# Changing a Nanobody Against UPF0102 Protein ENL23_02985

The target is UPF0102 protein ENL23_02985, from unclassified Candidatus Bipolaricaulota.

Target sequence, possibly a single domain: MNRRERIGKEGERAACEYLHKEGYSLIERNWRCPFGEIDIIARDGDTLAFVEVKRRSRSGYGGAEGALTLHKQRRIVAAARMYLSQVESDLPVRFDLVAIEKGRLSLFKSAFELEDRCTPTL

Starting nanobody, the first baseline, numbered sequentially along the chain: QVQLQESGGGLVQPGGSLRLSCAASGTTVGINGMGWYRQAPGKERELVASIYSSGLTDYAESVEGRFTISRDNVKNTLYLQMNSLKPEDTAMYYCRDKTHGSWGQGTQVTVSS

Structure prediction before any mutation:
């Protein structure tokens, strides 16, 4: 295991511990499908949370929540839709972010939403 | 519907070993997040070990290095190998399908000096 992989695994472990202290019950880690992957799937009470763990250096804009690109968000949503179809869950869903900046962990609930395309646009 | 049946509990001396089994139906052990939990008298149920669909595993700090969670996808069965048992490991042990939130009936593990 190289240094970068070890540091990444340490960050994910810290995020899991942090979420546990925040009352989450972990269901899946590194869940993968052809459309993408989800770092953590967990329950926060009756809500099914899809959690992205993001480590930031000194260059992030708007803190950790500003670091998720629309492309990354779309991949997480696509993976979540695949997961939901496999497990046939009716729970409310939420997309959360755990940001790690210089050893500080922050939780952002509802960091982004499922896109709704019912409203016409350009 | 998910059904989970634990077995393999019993009375054991400190330092001994037990292997718990959880036979599952109505769920696929290899596809769903699975876990072992325990509840000692007067305490809340606590997570002991998890195995995720990815194959990753997590352990409670109190059991790391002594317990091993595993699965047999052909038998659709979850296991917990418990080594170097201590009196504080005495509890009712529960298998859980974490994806669906289903629990087994539990199997008692008693470690007495």
């Amino acid at each position: 295991m190289n240094r970068r992989e070890r540091i990444g695994k340490e960050g994910e472990r810290a995020a899991c511990e942090y979420l546990h202290k925040e009352g989450y019950s972990l269901i899946e880690r590194n869940w993968r499908c052809p459309f993408g992957e989800i770092d953590i799937i967990a329950r926060d009470g009756d809500t099914l949370a899809f959690v992205e763990v993001k480590r930031r250096s000194r260059s992030g804009y708007g803190g950790a929540e500003g670091a998720l690109t629309l492309h990354k968000q779309r991949r997480i949503v696509a993976a979540a839709r695949m997961y939901l179809s496999q497990v046939e869950s009716d729970l409310p869903v939420r997309f959360d972010l755990v940001a790690i900046e210089k050893g500080r962990l922050s939780l952002f609930k509802s960091a982004f939403e499922l896109e709704d395309r019912c409203t016409p646009t350009l | 519907q998910v059904q989970l049946q634990e077995s393999g509990g019993g009375l054991v001396q400190p330092g001994g070993s037990l292997r718990l089994s959880c036979a599952a139906s109505g769920t696929t052990v290899g596809i769903n997040g699975m876990g072992w939990y325990r509840q000692a008298p007067g305490k809340e149920r606590e997570l002991v070990a998890s195995i995720y669909s990815s194959g990753l595993t997590d352990y409670a700090e109190s059991v790391e290095g002594r317990f091993t969670i595993s699965r047999d996808n052909v038998k659709n069965t979850l296991y917990l190998q418990m080594n170097s048992l201590k009196p504080e490991d005495t509890a009712m042990y529960y298998c859980r399908d974490k994806t669906h939130g289903s629990w087994g009936q539990g199997t008692q593990v008693t470690v007495s000096s």

Every structure and binding effect described here is predicted by computation, not measured.

## Step 1

Problem: What does G33->Q, in the binder's CDR1, do to the complex?

Solution: It is predicted to destabilize the complex greatly. In the baseline, the backbone of G33 hydrogen-bonds to target E28, whereas the glutamine variant cannot be placed reliably. Glycine has no side chain, and this close approach may leave no room for one.

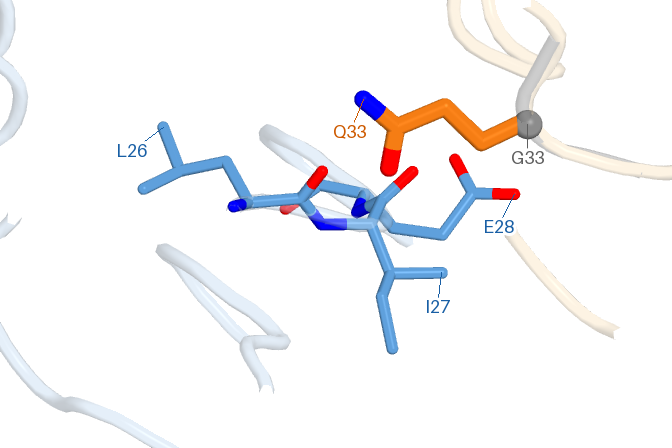
G33->Q is laid onto the baseline's pose beside target L26, I27 and E28, with old side chains gray, new ones orange and target residues blue. In every panel, a dashed line is a polar contact in that particular model; the text counts only contacts that most of the models share.

## Step 2

Problem: How does Y52->F, in CDR2, affect binding?

Solution: The change is predicted to weaken binding. Y52 lies against target I27, E28 and R29. Phenylalanine keeps these contacts and adds L26, but binder S54 loses its hold on target R29 and N30, and binder D58 no longer rests against R29. The missing hydroxyl may help position the loop, although it has no identified hydrogen bond to the target.

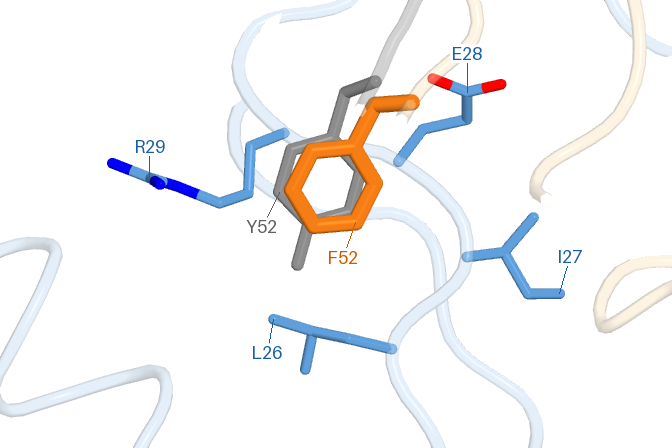
Y52->F is shown with target L26, I27, E28 and R29.

## Step 3

Problem: What follows from combining G33->V, Y52->L and K98->R, one in each CDR?

Solution: Binding is predicted to be severely impaired. With no trustworthy arrangement, the baseline's contacts are all in doubt, including the hydrogen bond from binder K98 to the backbone of target L26 and its contact with I27. Branched valine may crowd position 33, but the three effects cannot be separated.

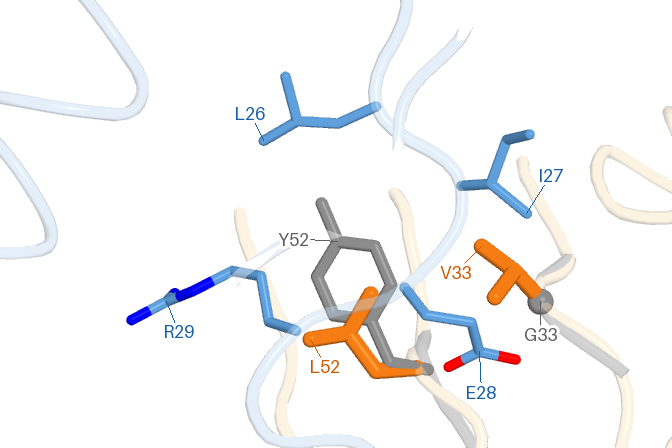
Y52->L and G33->V are laid onto the baseline's pose near target L26, I27, E28 and R29.

## Step 4

Problem: How does the complex respond to G33->H?

Solution: A large destabilization is predicted. Histidine puts a rigid ring where the binder's backbone meets target E28, and no dependable binding geometry emerges. As with glutamine, lack of space is a plausible cause.

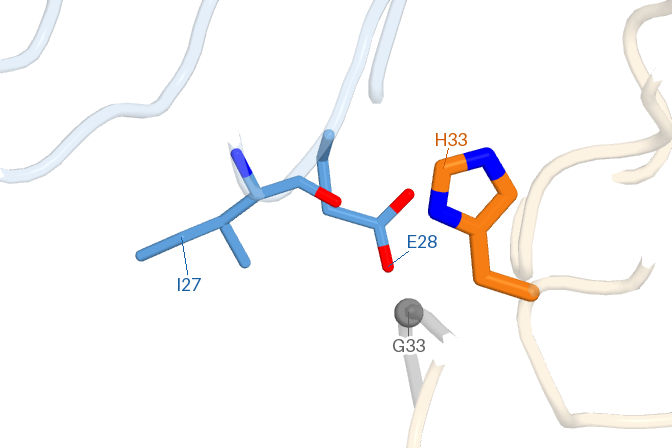
G33->H is shown with target I27 and E28.

## Step 5

Problem: What is the effect of Y52->W?

Solution: Tryptophan is predicted to weaken binding sharply. Tyrosine's fit along target I27, E28 and R29 gives way to an uncertain placement of the binder. Taken with the phenylalanine result, this suggests that an aromatic ring is not enough, and that tyrosine's particular size and polar tip matter.

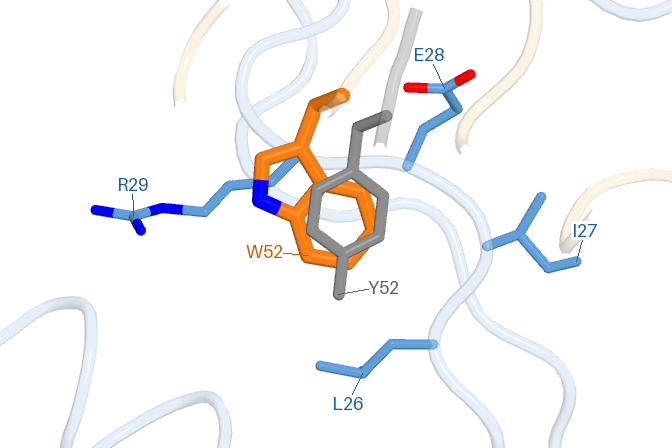
Y52->W appears beside target L26, I27, E28 and R29.

## Step 6

Problem: What happens with I31->S and G33->A in CDR1, plus H100->R in CDR3?

Solution: Together they are predicted to destabilize the complex severely, and its structure becomes unreliable. In the baseline, binder I31 only grazes target E28 and Q86, and H100 grazes V87. G33, with its backbone hydrogen bond, seems to have the most to lose, but this step does not isolate it.

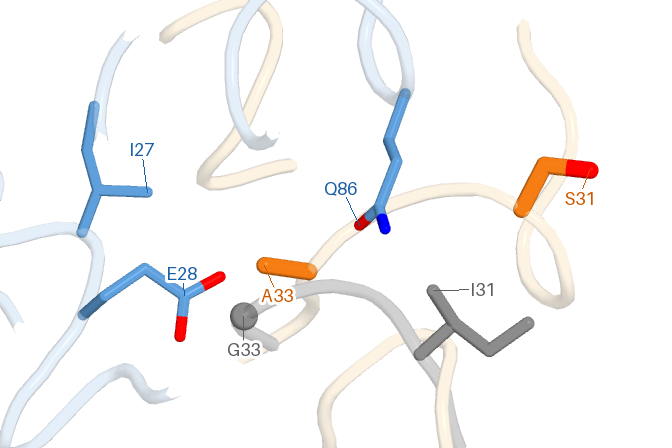
G33->A and I31->S are shown with target I27, E28 and Q86.

## Step 7

Problem: What does G33->A do by itself?

Solution: It is predicted to impair binding greatly. A single added methyl group next to the hydrogen bond with target E28 leaves no convincing complex, and could account for the previous outcome. Either space is very tight or the loop needs a backbone shape that glycine adopts most easily.

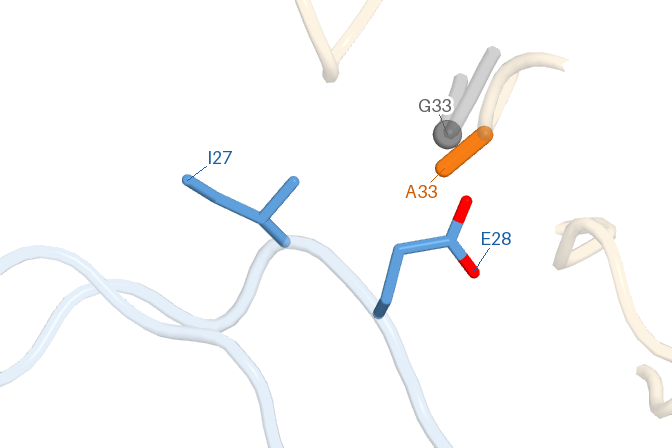
G33->A is shown beside target I27 and E28.

## Step 8

Problem: How does S54->Q, in CDR2, alter binding?

Solution: The change is predicted to improve binding, and the variant becomes the baseline. Serine hydrogen-bonds to the backbone of target R29 and touches N30. The longer glutamine instead lies against target W31 and R32, bonding to the R32 backbone.

Elsewhere, binder I31 settles against target Q86, while binder S53 and R96 gain hydrogen bonds to target W31 and S25, respectively. Binder D58 loses some contact with R29 but keeps their salt bridge. The wider reach probably outweighs that loss.

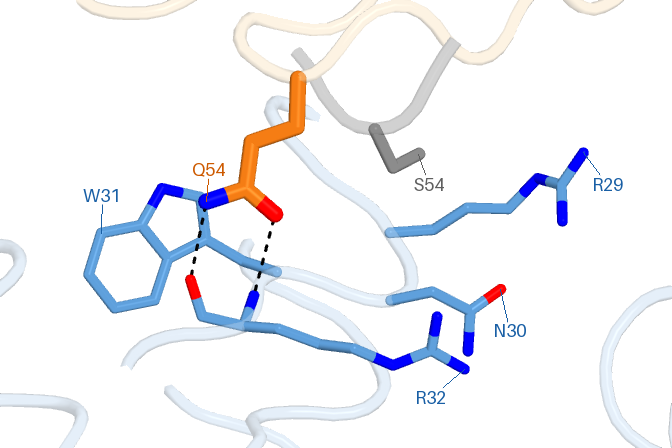
S54->Q is shown with target R29, N30, W31 and R32.

## Step 9

Problem: What comes of I31->F in CDR1 with S53->T and L56->F in CDR2?

Solution: The combination is predicted to weaken binding greatly. F31 touches target Q86, as isoleucine does. T53 keeps serine's hydrogen bonds to E28 and presses against that residue, but loses the bond to target W31. F56 retains leucine's contact with N30 while giving up R29. Extra bulk may fit CDR2 poorly, though no single change can be blamed.

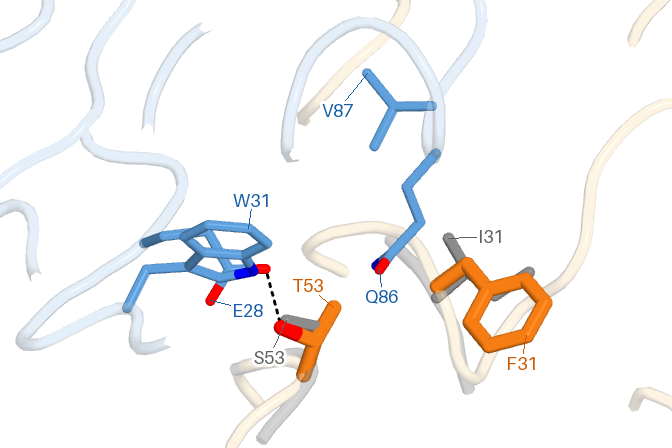
S53->T and I31->F appear with target E28, W31, Q86 and V87.

## Step 10

Problem: What does G33->N mean for the complex?

Solution: It is predicted to be strongly destabilizing. The backbone bond to target E28 can no longer be assessed, because the binder has no credible position. Asparagine tolerates some backbone shapes typical of glycine, so this result tentatively points toward crowding.

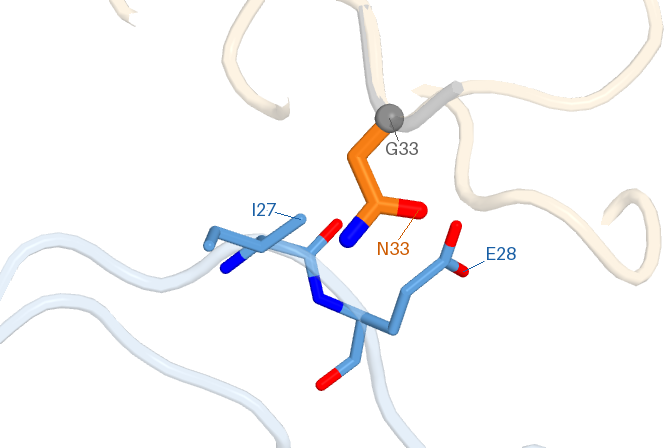
G33->N is laid onto the baseline's pose near target I27 and E28.

## Step 11

Problem: What is the effect of T99->I, in CDR3?

Solution: Isoleucine is predicted to stabilize the complex, and it joins Q54 in the baseline. Threonine touches only target V87. Isoleucine reaches I27, Y83, V87 and S89, and its backbone hydrogen-bonds to R43. A greasier side chain probably suits this largely hydrophobic patch. Binder K98 also gains contact with I27, although its bond to the target L26 backbone disappears, as does the bond from binder R96 to target S25.

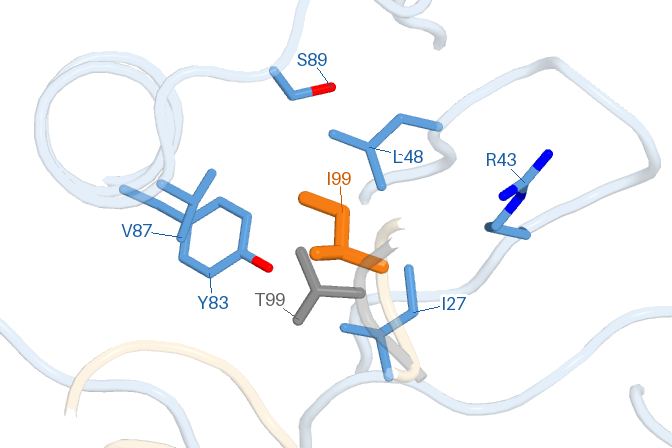
T99->I is shown with target I27, R43, L48, Y83, V87 and S89.

## Step 12

Problem: How does G33->D act together with the CDR3 changes I99->M and G101->E?

Solution: The set is predicted to impair binding severely. D33 touches target I27 and hydrogen-bonds to Y83, but the backbone bond to E28 is replaced by a close approach of like charges. The binder shifts, and Y52 loses target L26, I27 and R29.

M99 trades target V87 for L48 and L91, while E101 forms a salt bridge with R43, which glycine merely brushes. Crowding and repulsion at position 33 may outweigh these gains, but the changes are not tested separately.

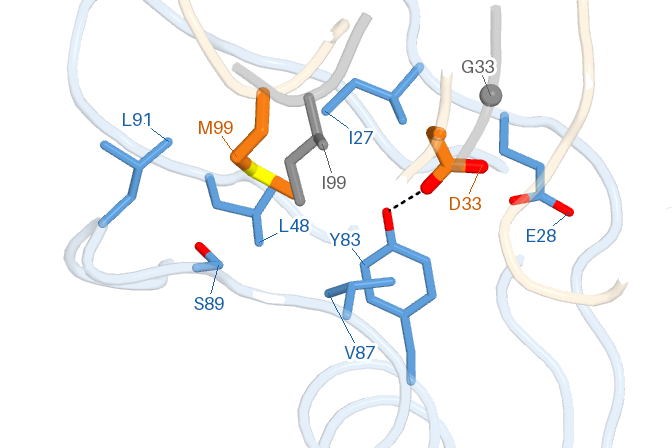
I99->M and G33->D appear with target I27, E28, L48, Y83, V87, S89 and L91.

## Step 13

Problem: What results from I31->F, D58->E in CDR2, and I99->Y?

Solution: Weaker binding is predicted. F31 gives up isoleucine's contacts with target Q86 and V87 and only skims E28. E58 preserves the salt bridge to R29 and lies against it. Y99 keeps I27 and V87 and hydrogen-bonds to S89, but loses Y83 and the bond to R43. Binder Y52 also loses target L26, and S53 its bond to target W31. The rings may fit less well, though individual effects remain unknown.

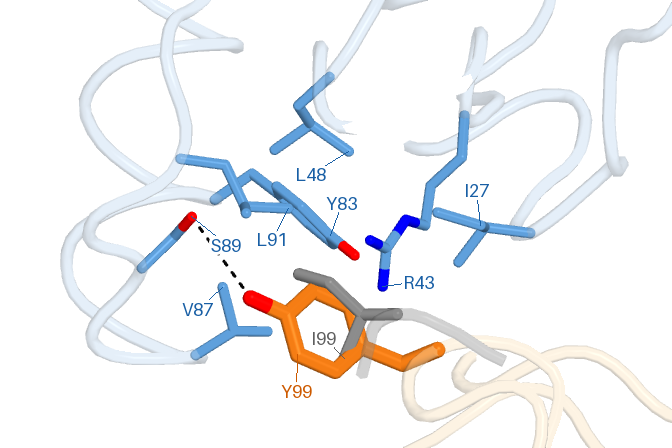
I99->Y is shown with target I27, R43, L48, Y83, V87, S89 and L91.

## Step 14

Problem: What happens when I31->L, Q54->S and H100->R are made together?

Solution: They are predicted to strengthen binding, and all three enter the baseline. The restored S54 leaves target W31 and R32, again bonding to the R29 backbone and touching N30. Binder K98 regains its bond to the L26 backbone.

However, L31 loses target Q86 and V87 and just brushes E28. R100 grazes Q86 and V87 but lacks histidine's backbone bond to R43. Binder I99 loses target R43 and Y83, and S53 loses W31. These contacts do not readily explain the predicted gain, and no single change earns the credit.

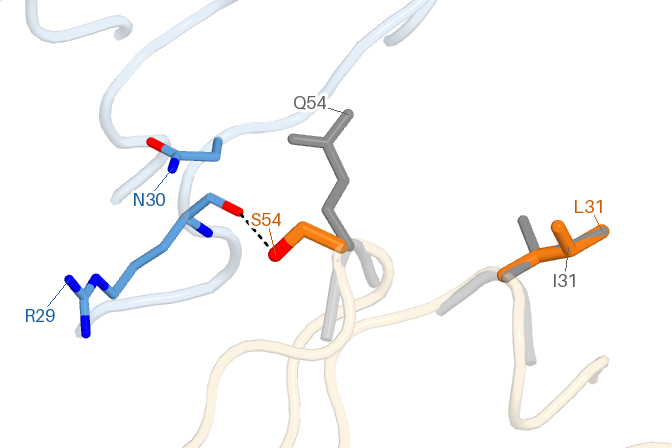
Q54->S and I31->L are shown near target R29 and N30, with the old binder laid onto the new pose.

## Step 15

Problem: How does the binder fare with S53->M?

Solution: The complex is predicted to be greatly destabilized. Serine hydrogen-bonds to target E28 through both backbone and side chain, while the methionine variant has no reliable placement. Methionine lacks the hydroxyl and takes more space. With the threonine variant of step 9, this suggests that the site favors a very small hydrogen-bond donor.

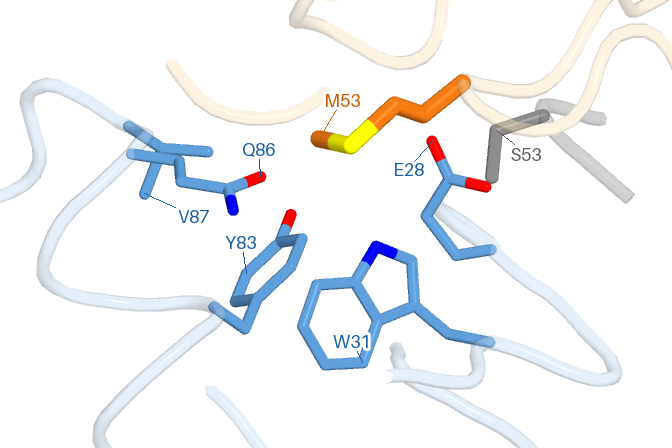
S53->M is shown with target E28, W31, Y83, Q86 and V87.

## Step 16

Problem: What does D58->N do to binding?

Solution: It is predicted to weaken binding sharply. Aspartate forms a salt bridge with target R29, whereas asparagine offers only a hydrogen bond. The two side chains are similar in shape, so the lost negative charge is the likely cause.

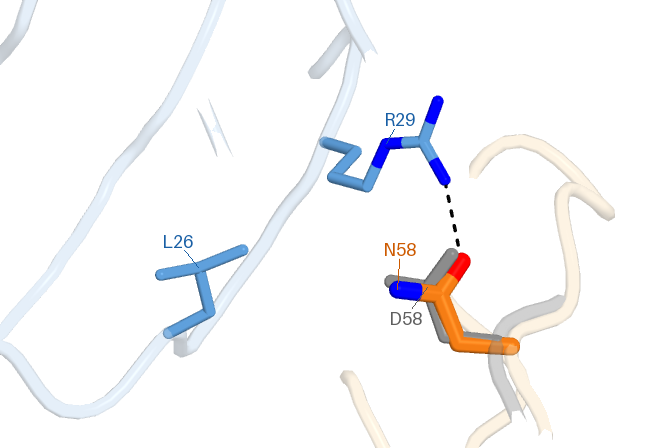
D58->N appears with target L26 and R29.

## What the predictions favor

The best design overall comes from step 14. It differs from the start by I31->L, T99->I and H100->R, has a confidently modelled interface, and is predicted to improve binding greatly.

Final sequence: QVQLQESGGGLVQPGGSLRLSCAASGTTVGLNGMGWYRQAPGKERELVASIYSSGLTDYAESVEGRFTISRDNVKNTLYLQMNSLKPEDTAMYYCRDKIRGSWGQGTQVTVSS

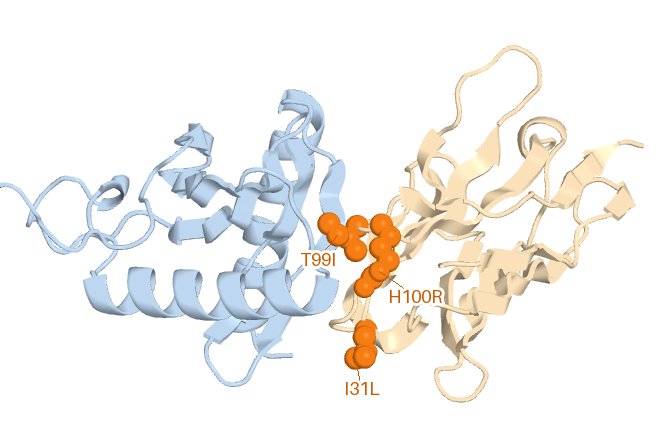
The whole final complex is shown with the target pale blue, the binder pale orange and side chains that differ from the start as orange spheres.

The predictions favor a binder that fits closely along the target strand from L26 to R29 and the adjoining N30. Target E28 is best met by the backbone of binder G33 and a small donor, S53. Tyrosine is preferred at 52, and a negative charge at 58 opposite target R29. Binder L56 covers R29 and N30, while K98 bonds to the L26 backbone and touches I27.

Position 99 favors hydrophobic isoleucine against target I27 and V87. Position 54 accommodates polar serine or glutamine, depending on context. L31 and R100 make only light contact, and their separate contributions are unknown.

The predictions argue against any side chain at 33, replacing the tyrosine at 52, adding bulk at 53, or removing the charge at 58.